# Side-chain swaps in a nanobody designed against a nuclease

The target was a nuclease from Betaproteobacteria.

Target sequence: MNFLRSIRQALIGVALIWTSLTVMSAEITGRVVGVSDGDTITVLVDGHDSVKVRLLGIDAPEKAQPFGAVSKRHLSDHVFGKTVTVETTKKDRYGRVLGRVLVNGADVCLEQIRAGLAWHYKQYANEQPEGLRLSYADAEQQARQGKLGLWGVPSQIPPWEFRHPERTRGEK

Starting nanobody, numbered sequentially along the chain: QVQLQESGGGLVQAGGSLRLSCAASGNTSSINIFGWYRQAPGKEREFVAGIYSSGPYYADSVKGRFTISRDNAKNTVYLQMNSLKPEDTAVYYCAAKPFLSSTIYWGQGTQVTVSS

Predicted complex (target, then binder):
């Protein structure tokens, strides 16, 4: 009488799942129900949630600056009352969704720069994908060379200097 | 391609008026910004007036004297220049920019000379 229980050791295969923490872009889709200035909109999501969106990678002139009203109206003409897609990864310190805004696949953040109605905002440029960052920088350079909008008048003060004149940082 | 042709320049006495025209031809359907620029001898080209789909904008030096307007049916933009001064003497250029493009189209220019 042989008393041999074969203990089948279950090999717990510790699969080291290498989980990369991927920061996923979120998408918000909704109708534009407000335009506050040349880089800030309000999007109505699911028919009832108002979301304030700050256009990523640009800084438009303030309302009191030259071209401030023109920049706001230019953005409004292209987005107001339309369904937009907002590509975002975060909110800013004021609780606004920071995002790239698309209308029918067209990047309206980039169009504000192309029209000479916003700066490429270098402070957050490293948070853009490289291809997008380079295209925004190129669009600003072309608007500058053509003296379009902002670039056609002398002595423009960037909005970040206009907001904080005693703490100027030489931002591009 | 878009072609721009300015007209209406000339010699005028100070206090006088001129109306510049800029006719656009070619693929004009996507143009959303027209502008007038000027360049005096030995100076950089400067902005005079622009018209966006939402309305006009003026340089401070011409505000209240110059009026930009657009006739979409004729693809033509105008610059009405009133109360002209000798410092308004320049070559005036029309510019156009299509929506979603960085390309700026320029006219050949028209001379405006304001004598005192």
């Amino acid at each position: 009488m042989n008393f041999l229980r074969s203990i089948r050791q279950a090999l717990i295969g510790v699969a080291l799942i290498w989980t990369s923490l991927t920061v996923m872009s979120a998408e918000i889709t909704g109708r534009v129900v407000g335009v506050s200035d040349g880089d800030t909109i309000t999007v109505l999501v699911d028919g009832h949630d108002s979301v304030k969106v700050r256009l990523l990678g640009i800084d438009a002139p303030e309302k009191a600056q030259p071209f401030g009203a023109v920049s706001k109206r230019h953005l409004s003409d292209h987005v107001f009352g339309k369904t937009v897609t907002v590509e975002t990864t975060k909110k800013d310190r004021y609780g606004r969704v920071l995002g790239r805004v698309l209308v029918n696949g067209a990047d309206v953040c980039l169009e504000q720069i192309r029209a000479g109605l916003a700066w490429h905002y270098k402070q957050y440029a490293n948070e853009q994908p490289e291809g997008l960052r380079l295209s925004y920088a190129d669009a600003e350079q072309q608007a500058r060379q053509g003296k379009l909008g902002l670039w056609g008048v002398p002595s423009q003060i960037p909005p970040w200097e206009f907001r904080h004149p005693e703490r100027t940082r030489g931002e591009k | 391609q878009v072609q721009l042709q300015e007209s209406g320049g000339g010699l005028v006495q100070a206090g006088g008026s001129l109306r510049l025209s800029c006719a656009a031809s070619g693929n004009t359907s996507s143009i959303n910004i027209f502008g007038w620029y000027r360049q005096a001898p030995g100076k950089e080209r400067e902005f005079v007036a622009g018209i966006y789909s939402s309305g006009p904008y003026y340089a401070d030096s011409v505000k209240g004297r110059f009026t930009i307007s657009r006739d979409n049916a004729k693809n033509t933009v105008y610059l009405q220049m009133n109360s002209l001064k000798p410092e308004d003497t320049a070559v005036y250029y029309c510019a156009a920019k299509p929506f979603l493009s960085s390309t700026i189209y320029w006219g050949q220019g028209t001379q405006v000379t304001v004598s005192s």

All structures and outcomes were computed, and none was tested experimentally.

## 1. Y52F+K97R

Y52F+K97R was examined first, and predicted binding was greatly diminished. In the starting design, which served as the baseline, Tyr52 (CDR2) lay against the target's Val70 and Leu117, while Lys97 (CDR3) formed a salt bridge with target Glu111. The variant could not be placed reliably, and the swaps' effects could not be separated.

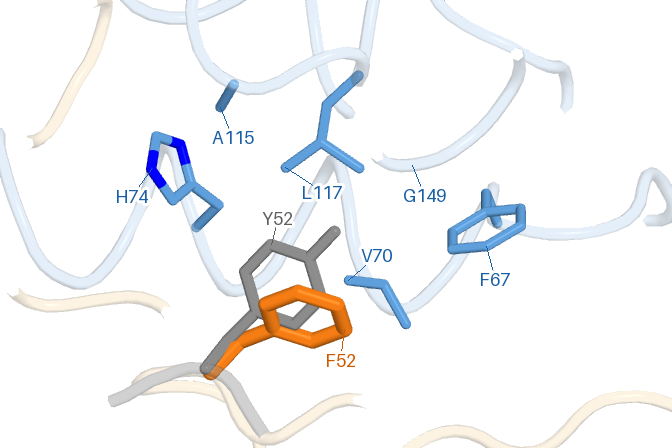
Y52F, overlaid on the earlier pose, near Val70 and Leu117, with the old side chain gray, the new orange and target residues blue. In every panel, a dashed line is a polar contact in that particular model; some don't hold up in repeat predictions, and the text doesn't count them.

## 2. Y57F+F99L

Y57F+F99L seemed to hurt modelled binding severely. Tyr57 (CDR2) had rested on the target's Phe67, and Phe99 (CDR3) on its helical His78 and Glu111. No dependable pose emerged, and losing either the hydroxyl at 57 or the ring at 99 could have been responsible.

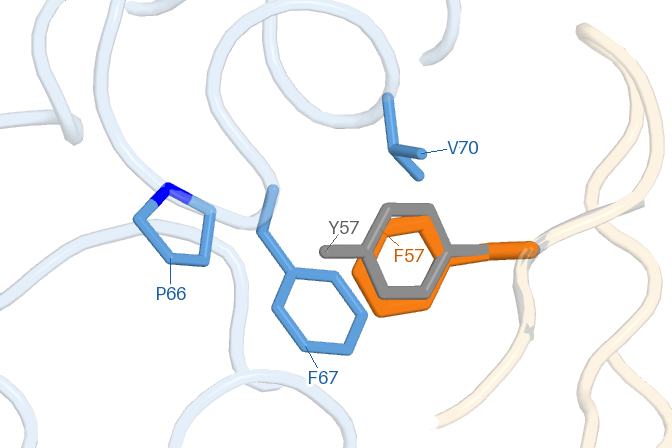
Y57F, overlaid on the earlier pose, near target Pro66, Phe67 and Val70.

## 3. Y52F

Predicted affinity following Y52F alone turned out lower. Phenylalanine kept the ring that had met the target's Val70 and Leu117, yet its placement was uncertain. The hydroxyl therefore appeared to matter, although the starting contacts showed no hydrogen bond to explain why.

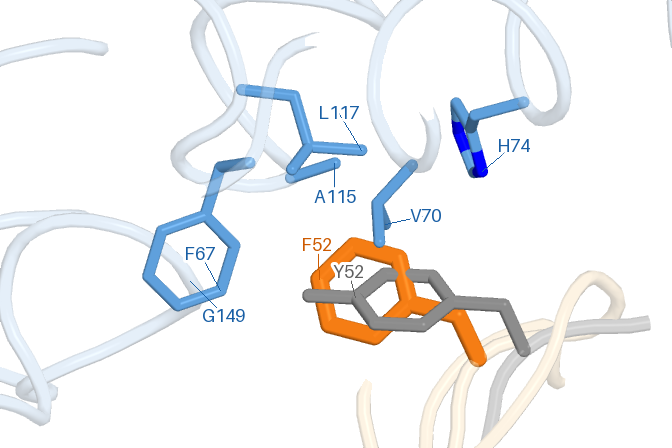
Y52F near target Val70, Leu117 and Gly149.

## 4. I104S

Turning to I104S, this swap badly hurt computed binding. Ile104 (CDR3) had covered the target's Gly146 and Leu148, and the variant had no well-defined pose. Small, polar serine probably left this nonpolar patch exposed.

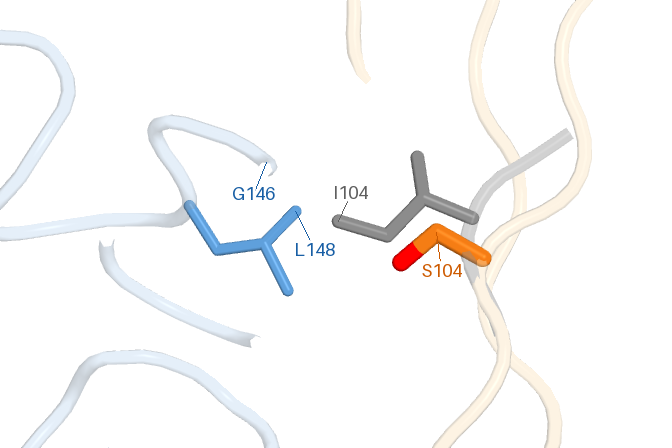
I104S near target Gly146 and Leu148.

## 5. I33V+L100I

When I33V+L100I was examined, predicted binding was sharply reduced. Ile33 (CDR1) had touched the target's Ala115. Leu100 (CDR3) had lain against target Ala106 and Glu111, its backbone hydrogen-bonding to Glu111 and Arg114. Shortening one side chain or moving the other's branch nearer the backbone may have spoiled the fit, but no trustworthy pose was available to show how.

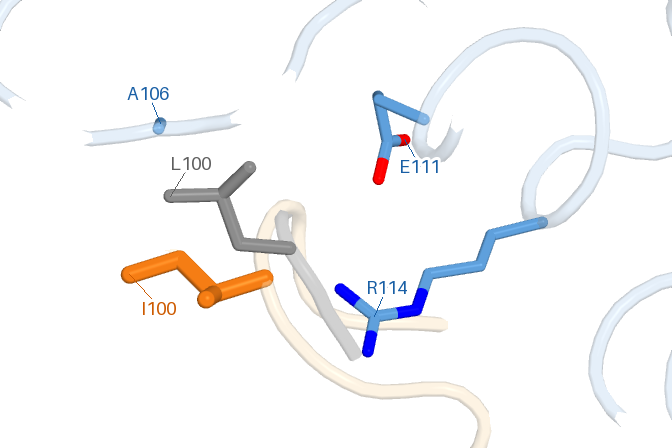
L100I near target Ala106, Glu111 and Arg114.

## 6. Y57L

Y57L appeared to weaken modelled binding. It removed the binder's aromatic ring from beside the target's Phe67 and left the complex poorly defined. Leucine is hydrophobic but offers neither a flat face nor a hydroxyl, and either might have been needed.

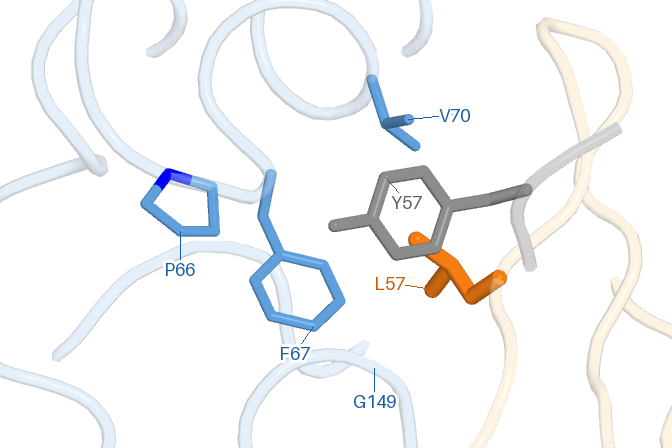
Y57L near target Pro66, Phe67 and Val70.

## 7. S54R

Expected affinity after S54R was much lower. Ser54 (CDR2) had sat against the target's Arg73 and made a backbone hydrogen bond to it. A bulky, positive side chain plausibly crowded or repelled that arginine, though the variant's position remained unresolved.

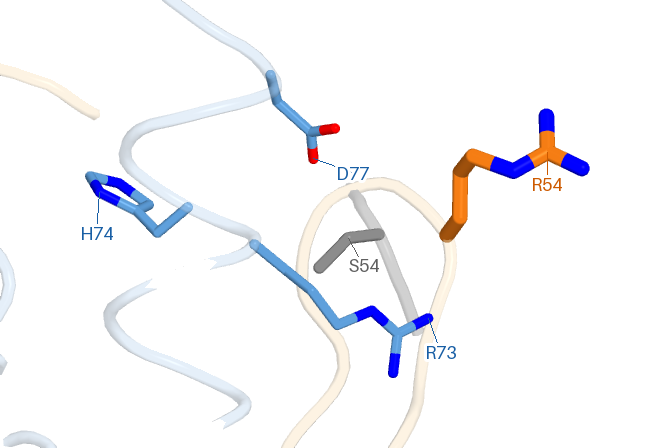
S54R, overlaid on the earlier pose, near target Arg73, His74 and Asp77.

## 8. G55Q+L100I

As for G55Q+L100I, the pair hurt predicted binding. Gly55 (CDR2) had made no lasting target contact, whereas Leu100 had engaged the target's Glu111 and Arg114. No reliable pose resulted. Both variants containing L100I had now fared poorly, but neither isolated it.

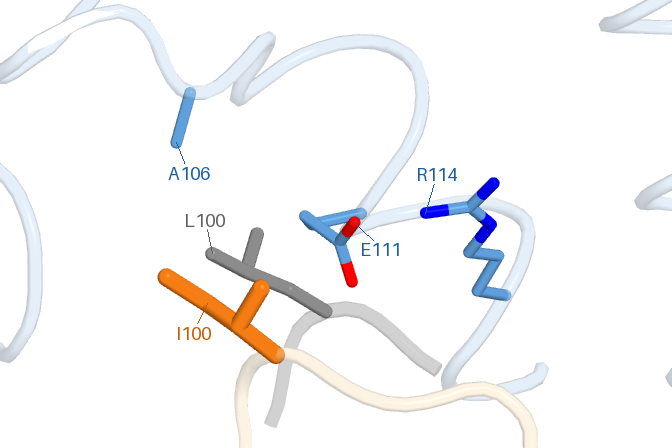
L100I near target Ala106, Glu111 and Arg114.

## 9. I33V

I33V was next examined alone, and computed binding was diminished. Valine, a carbon shorter than isoleucine, may have fallen short of the target's Ala115, although the pose was too uncertain to confirm this. The swap could thus account for part of the loss in round 5.

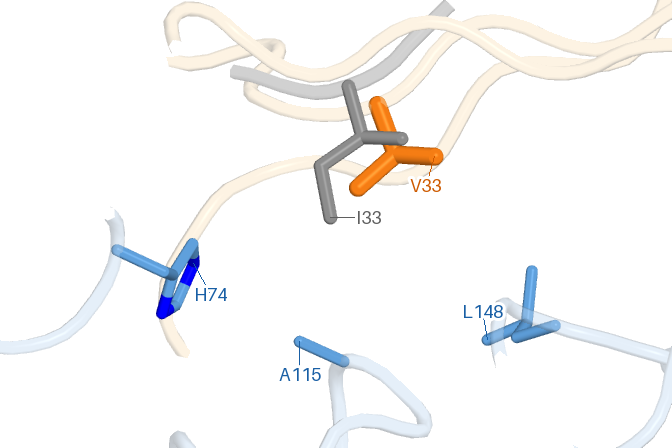
I33V near target His74, Ala115 and Leu148.

## 10. I104L

I104L seemed to help modelled binding, and the variant became the baseline. Leucine covered the target's Gly146 and Leu148 as isoleucine had, consistent with a need for nonpolar bulk. Elsewhere, the binder's Asn32 gained a hydrogen bond to target His78, while its Ser102 lost contact with target Gln142. The local contacts did not explain the gain.

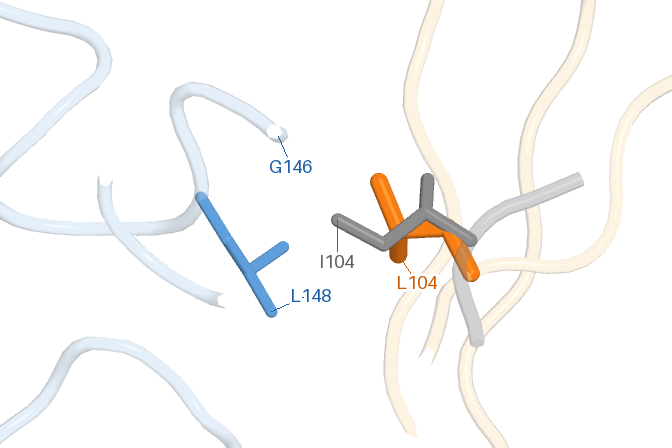
I104L near target Gly146 and Leu148.

## 11. I33P+L104I

Predicted affinity following I33P+L104I proved higher, and both swaps entered the baseline. Ile33 had been touching the target's His74 and Ala115, whereas proline only grazed its Leu148. The restored Ile104 still covered target Gly146 and Leu148. The binder's Tyr57 gained contact with target Gly149, including a hydrogen bond to its backbone, while Asn32 lost its bond to target His78. Proline may have reshaped CDR1, so reach alone was unlikely to govern position 33.

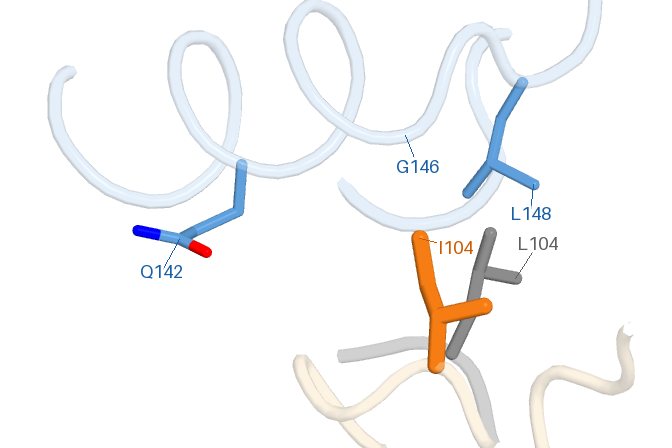
L104I near target Gln142, Gly146 and Leu148.

## 12. G55A+K97R

Moving to G55A+K97R, this pair helped computed binding and was carried into the baseline. Alanine brought a methyl group into light contact with the target's Val70. Arginine retained lysine's salt bridge to target Glu111 and its contacts with Arg114, Ala115 and Leu148. The binder's Pro33 settled against target Leu148, although Ser53 lost a hydrogen bond to target Asp77 and Ser54 its packing against target Arg73. Neither swap could be credited alone, but Arg97 was evidently acceptable here, despite round 1.

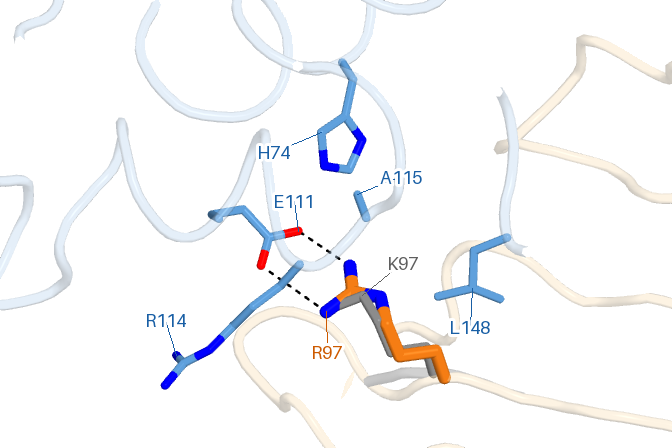
K97R near target Glu111, Arg114, Ala115 and Leu148.

## 13. Y57H

On examination of Y57H, predicted binding was greatly weakened. Histidine still met the target's Phe67 but lost tyrosine's packing and hydrogen bond at Gly149. The binder's Ser102 also parted from target Arg114. Together with the leucine and phenylalanine variants, this suggested that the site favored a full-length ring tipped with a hydroxyl.

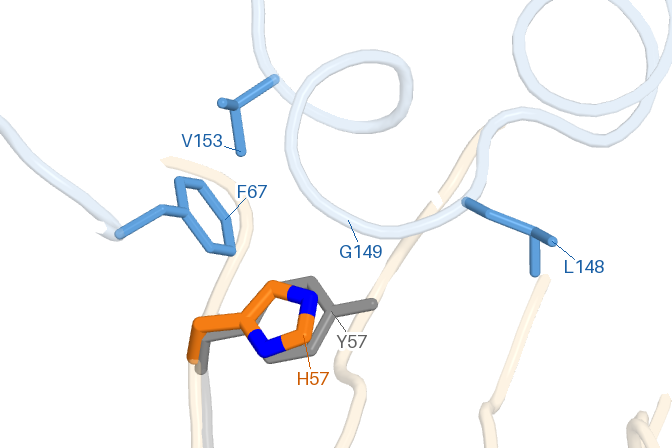
Y57H near target Phe67 and Gly149.

## 14. P33D+S53Q

P33D+S53Q appeared very damaging to modelled binding. Pro33 had rested on the target's Leu148, and Ser53 (CDR2) had only brushed its Asp77. The variant could not be positioned with confidence. A charge beside leucine, or a longer side chain against the Asp77 helix, could each have been costly.

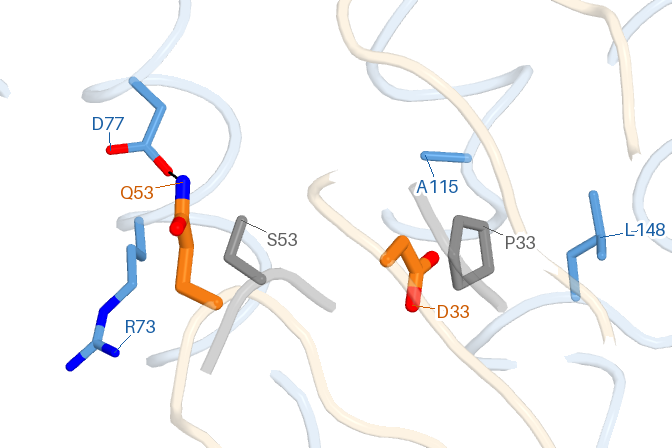
P33D+S53Q near target Arg73, Asp77, Ala115 and Leu148.

## 15. R97F+I104A

Expected affinity after R97F+I104A came out far lower, with no credible pose. Phenylalanine could not replace Arg97's salt bridge to the target's Glu111, and alanine offered little to cover its Gly146 and Leu148. Both losses probably mattered, though their shares were unknown.

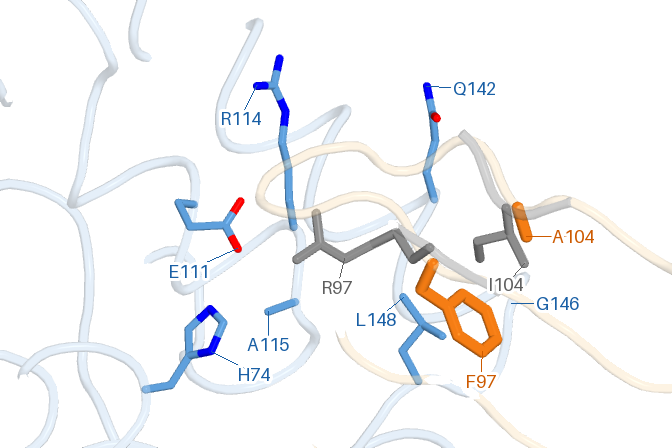
R97F+I104A, overlaid on the earlier pose, near target Glu111, Arg114, Gly146 and Leu148.

## 16. P33I

Turning to P33I, this reversion helped predicted binding and became the baseline. Isoleucine exchanged proline's contact with the target's Leu148 for His74 and Ala115. The neighboring Asn32 now hydrogen-bonded to target His78 and Glu111 instead of His74, while the binder's Tyr37 and Tyr52 lost bonds to the target backbone at Gly146 and Ala115, respectively. Given round 11, the preference at position 33 seemed to depend on the surrounding sequence.

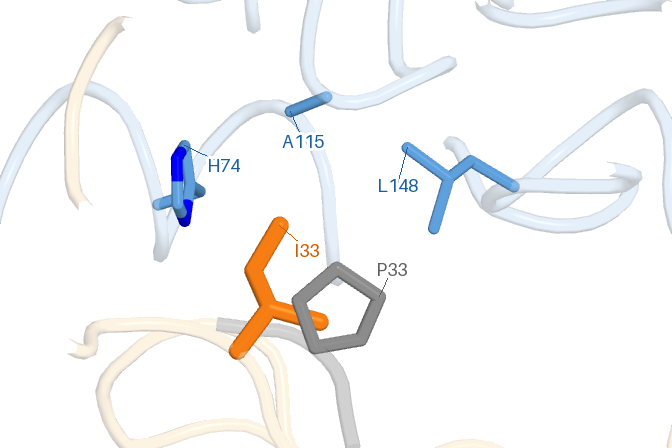
P33I near target His74, Ala115 and Leu148.

## What the predictions favored

The best design was that of round 16, which had a confidently modelled interface and far better predicted binding than the start. Because positions 33 and 104 had reverted, it differed from the start only by G55A+K97R.

Final sequence: QVQLQESGGGLVQAGGSLRLSCAASGNTSSINIFGWYRQAPGKEREFVAGIYSSAPYYADSVKGRFTISRDNAKNTVYLQMNSLKPEDTAVYYCAARPFLSSTIYWGQGTQVTVSS

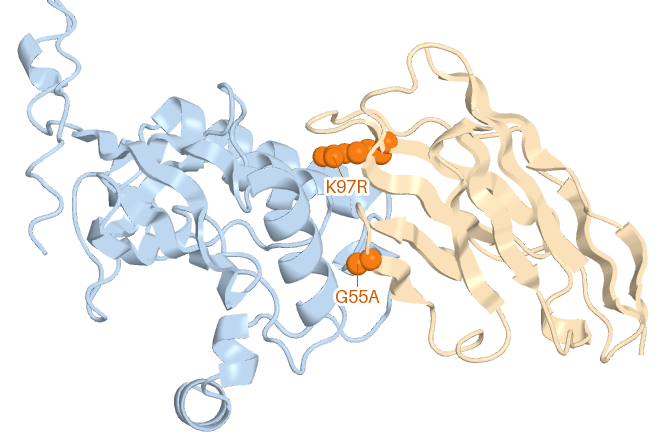
The whole final complex, with the target pale blue, the binder pale orange and the changed side chains as orange spheres.

In CDR3, the predictions favored a positive residue at 97 to pair with the target's Glu111, flanked by Phe99 and Leu100, which lay against target Ala106 and Glu111. Position 104 called for leucine or isoleucine over target Gly146 and Leu148.

In CDR2, they favored tyrosines at 52 and 57 against the target's Phe67 and Val70, with Tyr52 supplying the hydrogen bond to the Gly149 backbone in the final model. Small residues suited positions 53 to 55: the serines hydrogen-bonded along the target helix bearing Arg73 and Asp77, and Ala55 lay against its Val70 and Arg73. In CDR1, Ile33 fitted against target His74 and Ala115, beside the hydrogen-bonding Asn32. The untested framework residues Tyr37 and Glu44 held target Lys147, and Phe47 covered target Gly152 and Val153.

The clearest swaps to avoid were arginine at 54, serine at 104, valine at 33, phenylalanine at 52, and leucine or histidine at 57. Evidence against aspartate at 33, glutamine at 53 or 55, phenylalanine at 57 or 97, leucine at 99, isoleucine at 100 and alanine at 104 came only from paired swaps and was less certain.